Engineer: An asparagine on a helix of our target, the periplasmic divalent cation tolerance protein CutA from Cytophagales, faces the nanobody's CDR3 loop. What surrounds it?

The target is: MVLIYVSLQKDAQASDVAELLLKSRLANHINIIHNIECMVYENDQITRSSETILLIKTKALLYKQIEEKLLNLQLQPAPKIFSAPMTQIEADYHDYLLKDTIKV

The starting nanobody is: QVQLVESGGGVVQAGGSLRLSCAASGSVPDTDMMAWYRQAPGNVRRLVAAIISEGNFRNYEDSVRGRFTISRDNAENTVSLQMNSLKPEDTAIYYCNVRDINAPPPGPPGSWGQGTQVTVSS

Structure prediction before any mutation:
């Protein structure tokens, strides 16, 4: 199981992207976190922006399909994507997250 | 090898409307993305709007959101772009595209139409 972190700079895209991934059965559960402040050091300046995050909890073997699908959507700006392993998961929650996802 | 043919381009005054249509030579899977791109002289081809029937997904460039509406008719194998409140900045060649979003990029070269010119006079 992995937690996939997807950063979108346009909040309006988040719900449509989440729905697409759920309908494609690539995940059973996606959290959307709105209005995250992003501060970056760039060109000797600190800039501020807002981001919206999708937290996608699914099978590790589905990461590459999710990454390719998201990159193929031609979102502007392009999403920032990474995953982290879920090393321990409560058993009923583990079964819930796998339910109705693509078999691999 | 789906062939794509665009129609509906032309010359219109600012504030006017046009409807672009793209006919596919065969069935397009519900999982494929159908899209409109545009290219102004001296610029790169940019996404305008995209639609995927699976998941009822639609995506628009910010400058056209609320003015343009993409729609897809699976029975007729067509995708359309209703363009309202046209501005001179919308002047470009508009291209239809079909893409398998589950395949590694880039998409197949034969997934583009020939383009249709839209000219918006001020």
């Amino acid at each position: 199981m992995v937690l996939i972190y997807v950063s979108l700079q346009k909040d309006a895209q988040a719900s449509d992207v989440a729905e697409l991934l759920l309908k494609s059965r690539l995940a059973n559960h996606i959290n959307i976190i709105h209005n995250i402040e992003c501060m970056v050091y760039e060109n000797d300046q600190i800039t501020r922006s807002s981001e919206t995050i999708l937290l996608i909890k699914t099978k590790a073997l589905l990461y590459k399909q999710i990454e390719e699908k998201l990159l193929n959507l031609q979102l502007q700006p392009a999403p920032k994507i990474f995953s982290a392993p879920m090393t321990q998961i409560e058993a009923d929650y583990h079964d819930y997250l796998l339910k109705d996802t693509i078999k691999v | 090898q789906v062939q794509l043919v665009e129609s509906g381009g032309g010359v219109v005054q600012a504030g006017g409307s046009l409807r672009l249509s793209c006919a596919a030579s065969g069935s397009v899977p519900d999982t494929d993305m159908m899209a409109w791109y545009r290219q102004a002289p001296g610029n790169v081809r940019r996404l305008v709007a995209a639609i995927i029937s699976e998941g009822n997904f639609r995506n628009y460039e910010d400058s056209v959101r609320g003015r343009f509406t993409i729609s897809r008719d699976n029975a007729e194998n067509t995708v359309s772009l209703q363009m309202n409140s046209l501005k001179p900045e919308d002047t470009a060649i508009y291209y239809c595209n079909v893409r398998d979003i589950n395949a590694p990029p880039p998409g197949p070269p034969g997934s583009w139409g020939q383009g249709t010119q839209v000219t918006v006079s001020s």

Analyst: Every structure and outcome here is a computed prediction, with no laboratory measurement behind it. Numbering runs sequentially along each chain, not by an antibody scheme.

That asparagine is target N72, which hydrogen-bonds to the backbone of binder I101 and A103. Nearby, binder N102 bonds to target K69. Binder M33 in CDR1, with I52 and F57 in CDR2, covers target L20 and L73, while framework D62 forms a salt bridge with target K10.

Engineer: How does E54→L + I101→T + P105→A in the binder change affinity?

Analyst: It probably raises it, making this candidate the current lead. In CDR2, L54 trades a hydrogen bond to target S24 for packing against L20, K23 and S24, which plausibly suits leucine because lysine's stem is also nonpolar. In CDR3, T101 keeps the backbone bond to target N72 and hydrogen-bonds to K69, where isoleucine only packed. A105 settles against target E68 and L71, whereas proline grazed N72. Credit can't be divided among them.

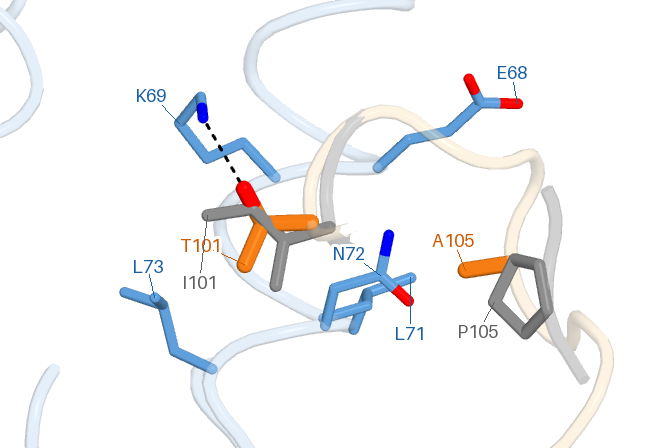
Binder I101→T and P105→A, with old side chains gray, new ones orange, and target E68, K69, L71, N72 and L73 blue. Here and below, any dashes link polar atoms that lie close in one sampled model; the description keeps to bonds found in a majority of the models.

Engineer: Can G55→T + R58→G out-bind the current lead?

Analyst: No, it is predicted to fall short. In CDR2, T55 presses against target E19, L20 and K23, where glycine made little contact, and position 58 still only brushes D16. The added contacts don't explain the decline.

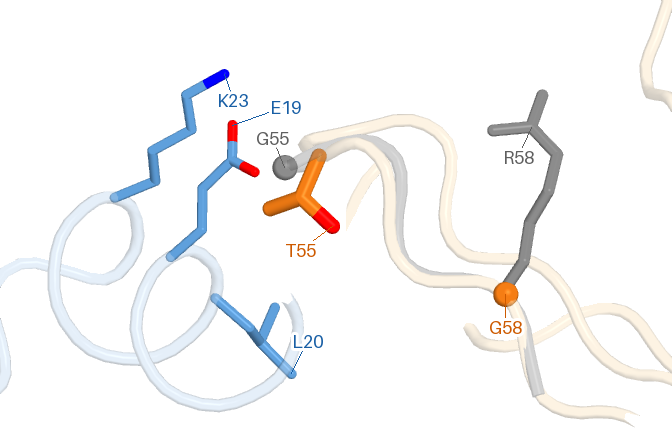
Binder G55→T and R58→G, with target E19, L20 and K23.

Engineer: With G55→Y + N59→Y + A105→P, does the binder become less sticky?

Analyst: Yes, it is predicted to be far less sticky, and no reliable pose emerges. In the lead, binder N59 hydrogen-bonds to target Q13 and the Q74 backbone, and A105 rests on E68 and L71. The substitutions may disrupt those contacts.

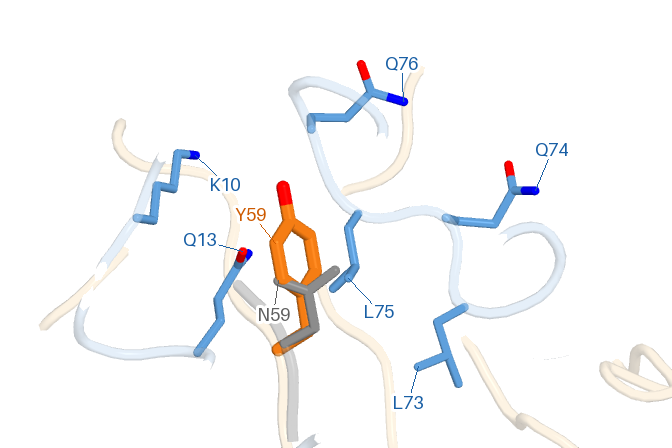
Binder N59→Y laid onto the earlier design's pose, near target K10, Q13 and Q74.

Engineer: How does T31→D + A105→H change affinity?

Analyst: It probably raises it, and this becomes the current lead. In CDR1, threonine had no lasting contact, while D31 just reaches target K69, an opposite charge. H105 gives up packing on target E68, keeps L71 and hydrogen-bonds to N72. Either could be responsible, and the gain comes despite binder R65 nearing the similarly charged target K10.

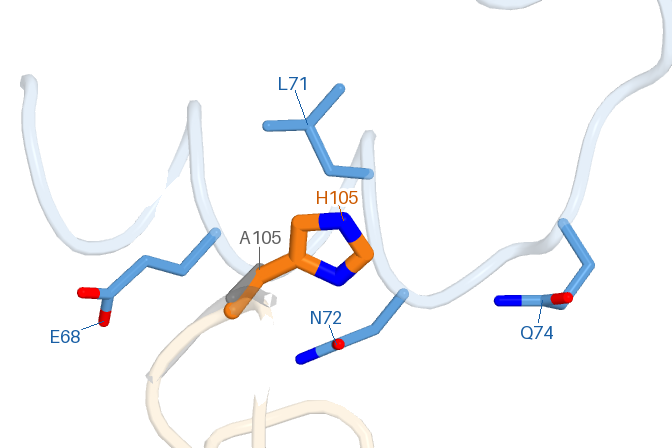
Binder A105→H beside target E68, L71, N72 and Q74.

Engineer: Can M33→W + N59→D out-bind that lead?

Analyst: No, it falls far short in the prediction. W33 extends methionine's contact with target L73 to Q74, while D59 keeps the bond to Q13 but loses the Q74 backbone. Aspartate lacks asparagine's donor group, which could explain that loss. Binder L54 also leaves target L20, and new contacts, including a salt bridge from binder D31 to target K69, don't compensate.

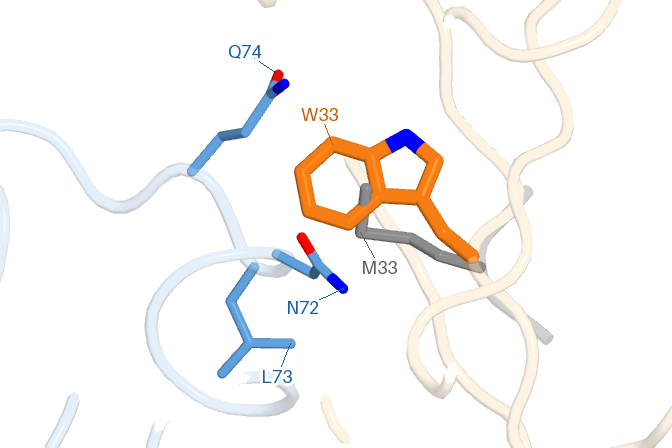
Binder M33→W beside target N72, L73 and Q74.

Engineer: Does I52→L + P104→E make the binder less sticky?

Analyst: Yes, much less, as modelled, with no trustworthy placement. In the lead, I52 sits against target L20 and P104 skims E68 and N72. Leucine's different branching might fit poorly, or glutamate might repel target E68, but both are conjecture.

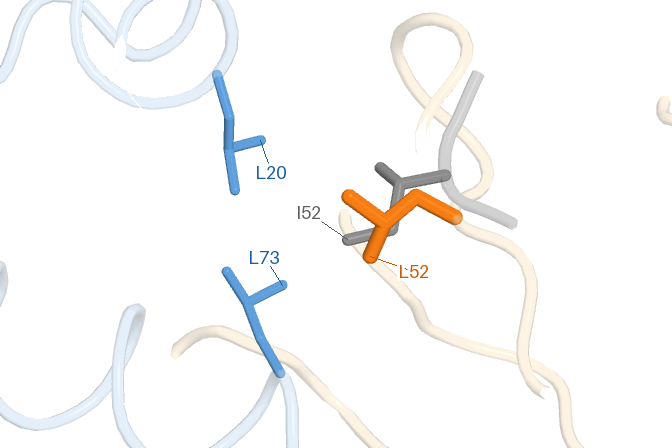
Binder I52→L, with target L20 and L73.

Engineer: What does N56→Y + P104→Y do to affinity?

Analyst: It probably lowers it. Y56 loses asparagine's faint contact with target D16 and E19, and Y104 only grazes E68, so neither ring finds a surface to cover. Binder H105 also stops packing against target L71.

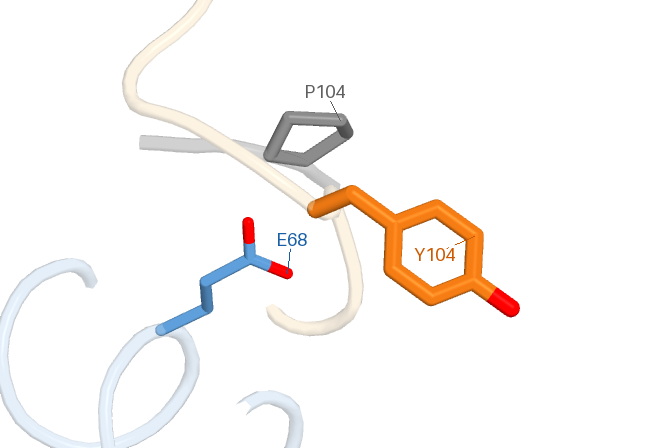
Binder P104→Y near target E68.

Engineer: Can M33→I + L54→Y beat the current lead?

Analyst: No, predicted binding is far weaker. I33 still meets target L73, but Y54 exchanges leucine's packing across L20, K23 and S24 for a hydrogen bond to S24. That resembles the starting glutamate and suggests nonpolar coverage matters more here, though I33 may contribute.

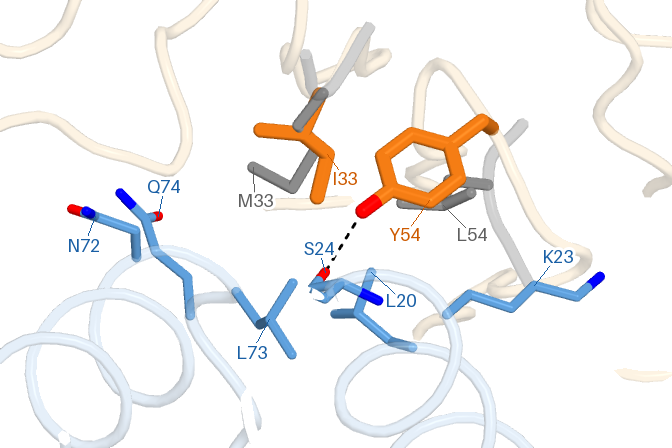
Binder L54→Y and M33→I, with target L20, K23, S24 and L73.

Engineer: With H105→A + G110→I, does the binder become less sticky?

Analyst: No, it is predicted to become stickier, and this is now the current lead. A105 loses histidine's bond to target N72 but stays against L71. I110 in CDR3, like the glycine before it, has no persistent target contact. Binder R99 now lies against target N72 and Q74, while binder N59 loses its bond to the Q74 backbone. The benefit may be indirect, through the loop's shape.

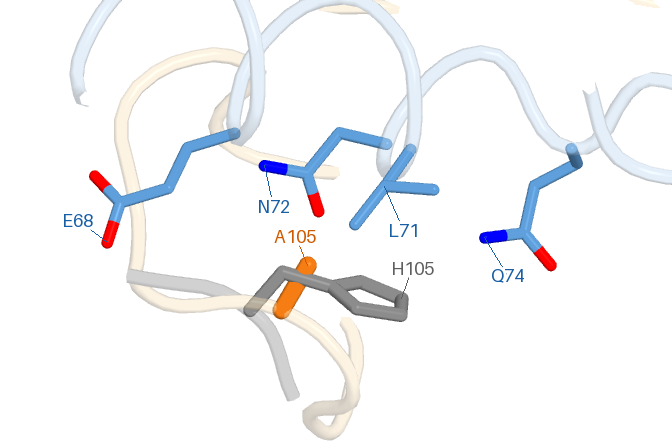
Binder H105→A beside target E68, L71, N72 and Q74.

Engineer: How does G55→Y + D100→Y change affinity?

Analyst: It probably lowers it sharply. Unlike glycine, Y55 covers target L20, K23 and S24 and adds hydrogen bonds. However, binder I52 loses target L20, and binder L54 loses K23 and S24, so the ring seems to displace its neighbours. Position 100 still only brushes target N72.

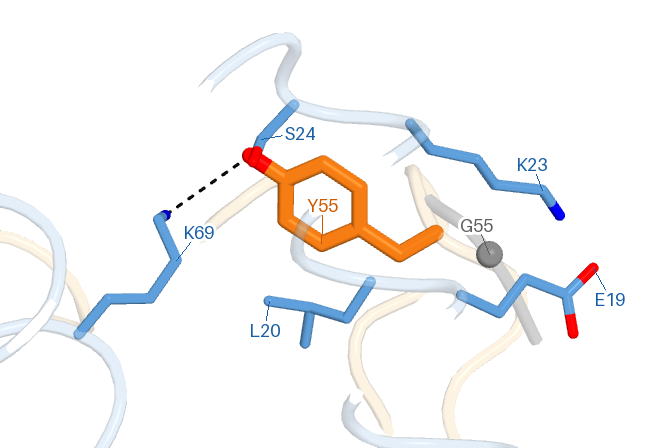
Binder G55→Y among target E19, L20, K23, S24 and K69.

Engineer: Can A103→I + P104→A out-bind the lead?

Analyst: No, it is expected to fall far short. I103 loses alanine's backbone bond to target N72 and merely skims E68, while position 104 remains peripheral. Added bulk or the loss of proline's rigidity could pull the loop out of alignment.

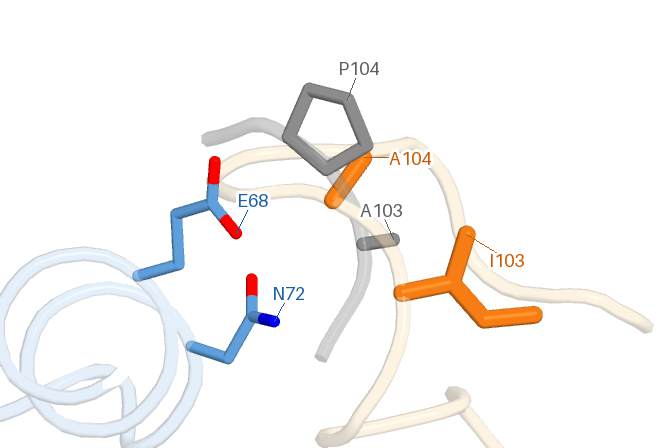
Binder A103→I and P104→A near target E68 and N72.

Engineer: Is the binder less sticky with L54→G + R99→N?

Analyst: Yes, far less, by prediction. Glycine abandons leucine's contacts with target L20, K23 and S24. N99 hardly reaches target Q74, where the longer arginine lay across both N72 and Q74. Both substitutions remove packing, which likely accounts for the drop.

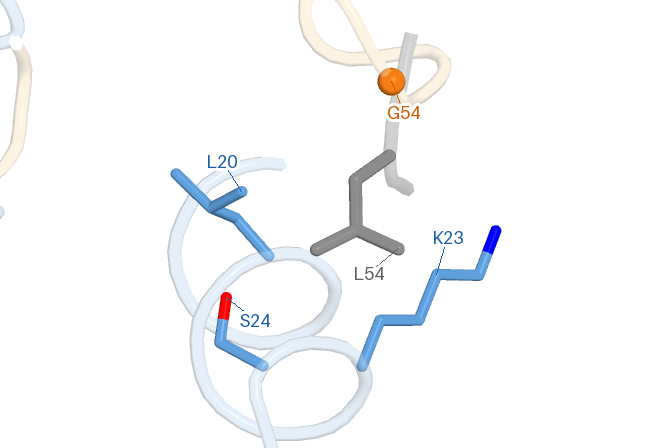
Binder L54→G, with target L20, K23 and S24.

Engineer: How does L54→F + R99→I + T101→P affect affinity?

Analyst: It probably lowers it greatly. F54 holds target K23 and S24 but misses L20, and I99 only grazes N72 and Q74. P101 retains the backbone bond to target N72 but, lacking a hydroxyl, loses the bond to K69. Binder A105 also leaves target L71, so there are several possible causes.

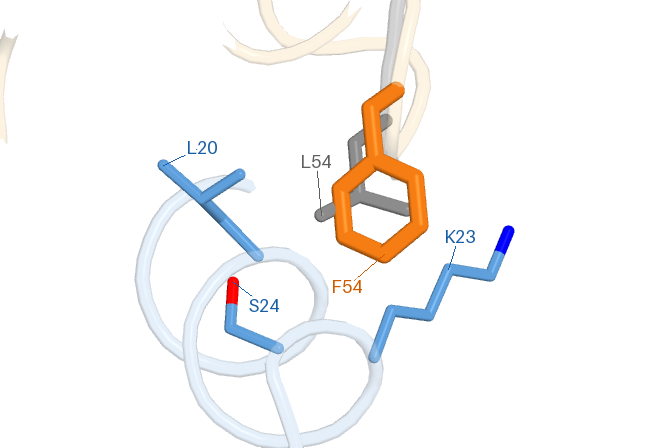
Binder L54→F beside target L20, K23 and S24.

Engineer: Can N56→I + N59→D out-bind the current lead?

Analyst: No, it is predicted to fall far behind, without a dependable pose. In the lead, N56 lightly touches target D16 and E19, and N59 bonds to Q13. Adding negative charge near an acidic helix might be unfavorable, but neither candidate with D59 isolates it.

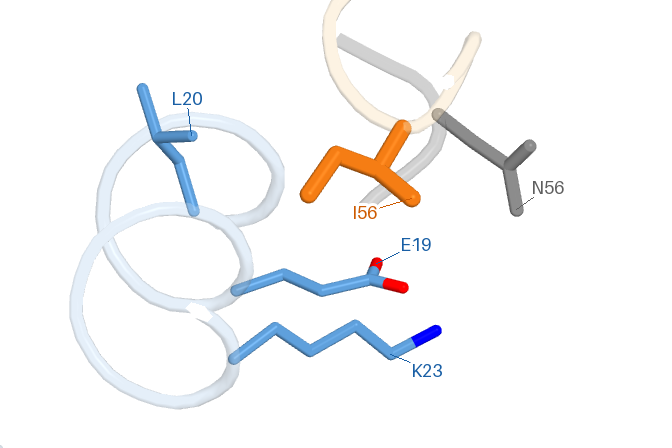
Binder N56→I, with target E19, L20 and K23.

Engineer: Does L54→D + R58→F + D100→E leave the binder less sticky?

Analyst: Yes, the modelled loss is large. Short, charged D54 loses leucine's whole patch, and F58 loses arginine's slight contact with target D16. E100 gains a backbone bond to target N72, and hydrogen bonds appear elsewhere, but they apparently can't replace the packing.

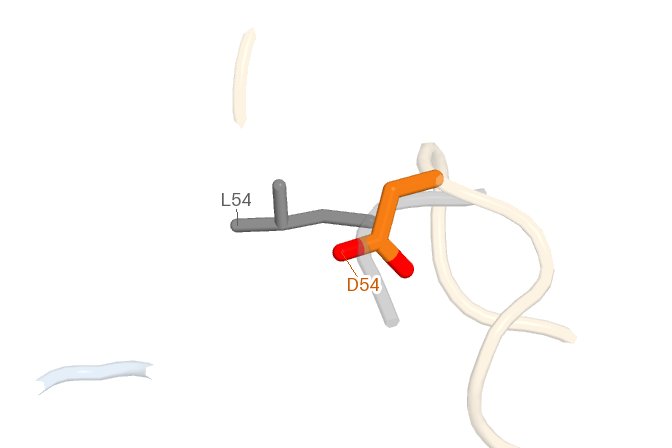
Binder L54→D, with the old binder laid onto the new pose and no target residue close enough to draw.

Engineer: How does D100→S + P104→A change affinity?

Analyst: It probably lowers it a great deal. Both positions have only marginal contact before and after, yet binder R99 loses target N72 and binder A105 loses target L71. D100, P104 or both may hold CDR3 in shape.

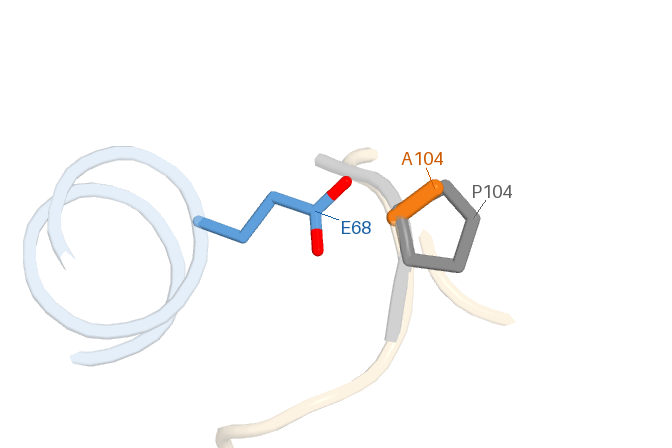
Binder P104→A near target E68.

Engineer: Can L54→W + R58→Y out-bind the lead?

Analyst: No, its predicted binding is much weaker. W54 meets target L20 and K23 but loses S24, while Y58 brushes D16 as arginine did. Binder I52 also comes off target L20, suggesting that tryptophan crowds the patch.

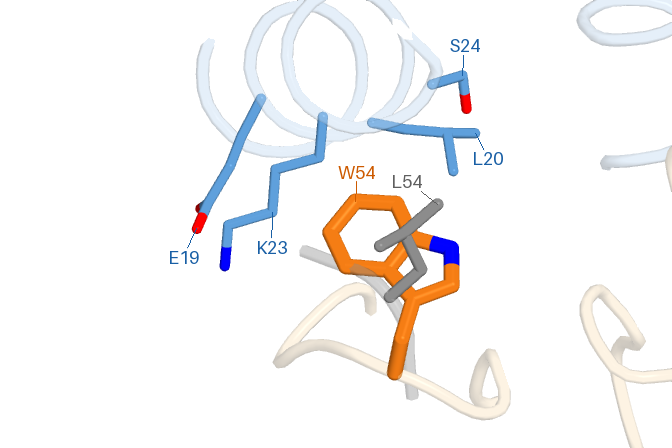
Binder L54→W beside target E19, L20, K23 and S24.

Engineer: With D30→E + N56→G, does the binder become less sticky?

Analyst: No, it is predicted to be about equally sticky, so the lead stays. Position 30 in CDR1 has no stable target contact either way, and G56 still grazes target D16, losing only a faint touch on E19.

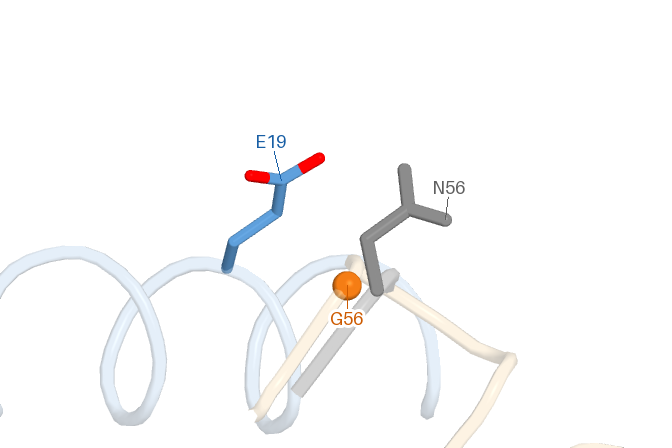
Binder N56→G near target E19.

Engineer: Which design is best overall?

Analyst: The one carrying T31→D + E54→L + I101→T + P105→A + G110→I. It is predicted to bind far better than the start, with moderate confidence in its interface.

Its sequence is: QVQLVESGGGVVQAGGSLRLSCAASGSVPDDDMMAWYRQAPGNVRRLVAAIISLGNFRNYEDSVRGRFTISRDNAENTVSLQMNSLKPEDTAIYYCNVRDTNAPAPGPPISWGQGTQVTVSS

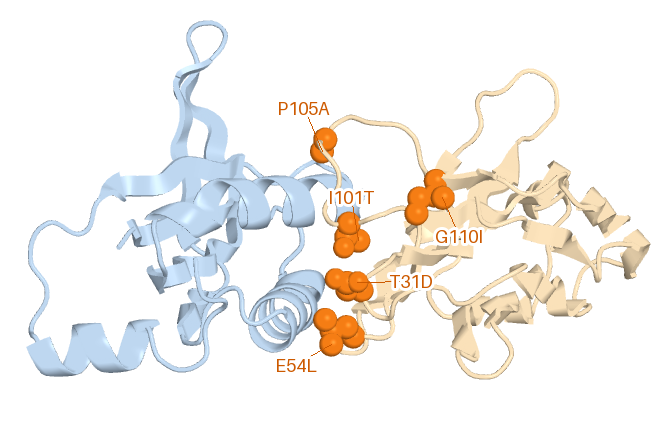
The whole final complex, with the target pale blue, the binder pale orange and side chains that differ from the start as orange spheres.

Engineer: What does this target want from a binder?

Analyst: Substitutions come in groups, so individual preferences are inferred. The predictions favor nonpolar coverage of target L20 and L73 by binder M33, I52, L54 and F57. At 54, only leucine among the residues tried spans target L20, K23 and S24.

In CDR3, they favor backbone bonds from T101 and A103 to target N72, a long R99 against target N72 and Q74, and a small A105 against target L71, though histidine also fits there. Target K69 takes polar partners in binder T101 and N102 and an acid in D31. Binder N59 supplies an amide for target Q13, and binder D62 an acid for target K10.

The predictions argue against aromatic, acidic or glycine residues at binder 54, bulk at 55 or 103, and replacing N59, D100 or P104. They generally disfavor new contacts gained at the cost of existing packing around target L20.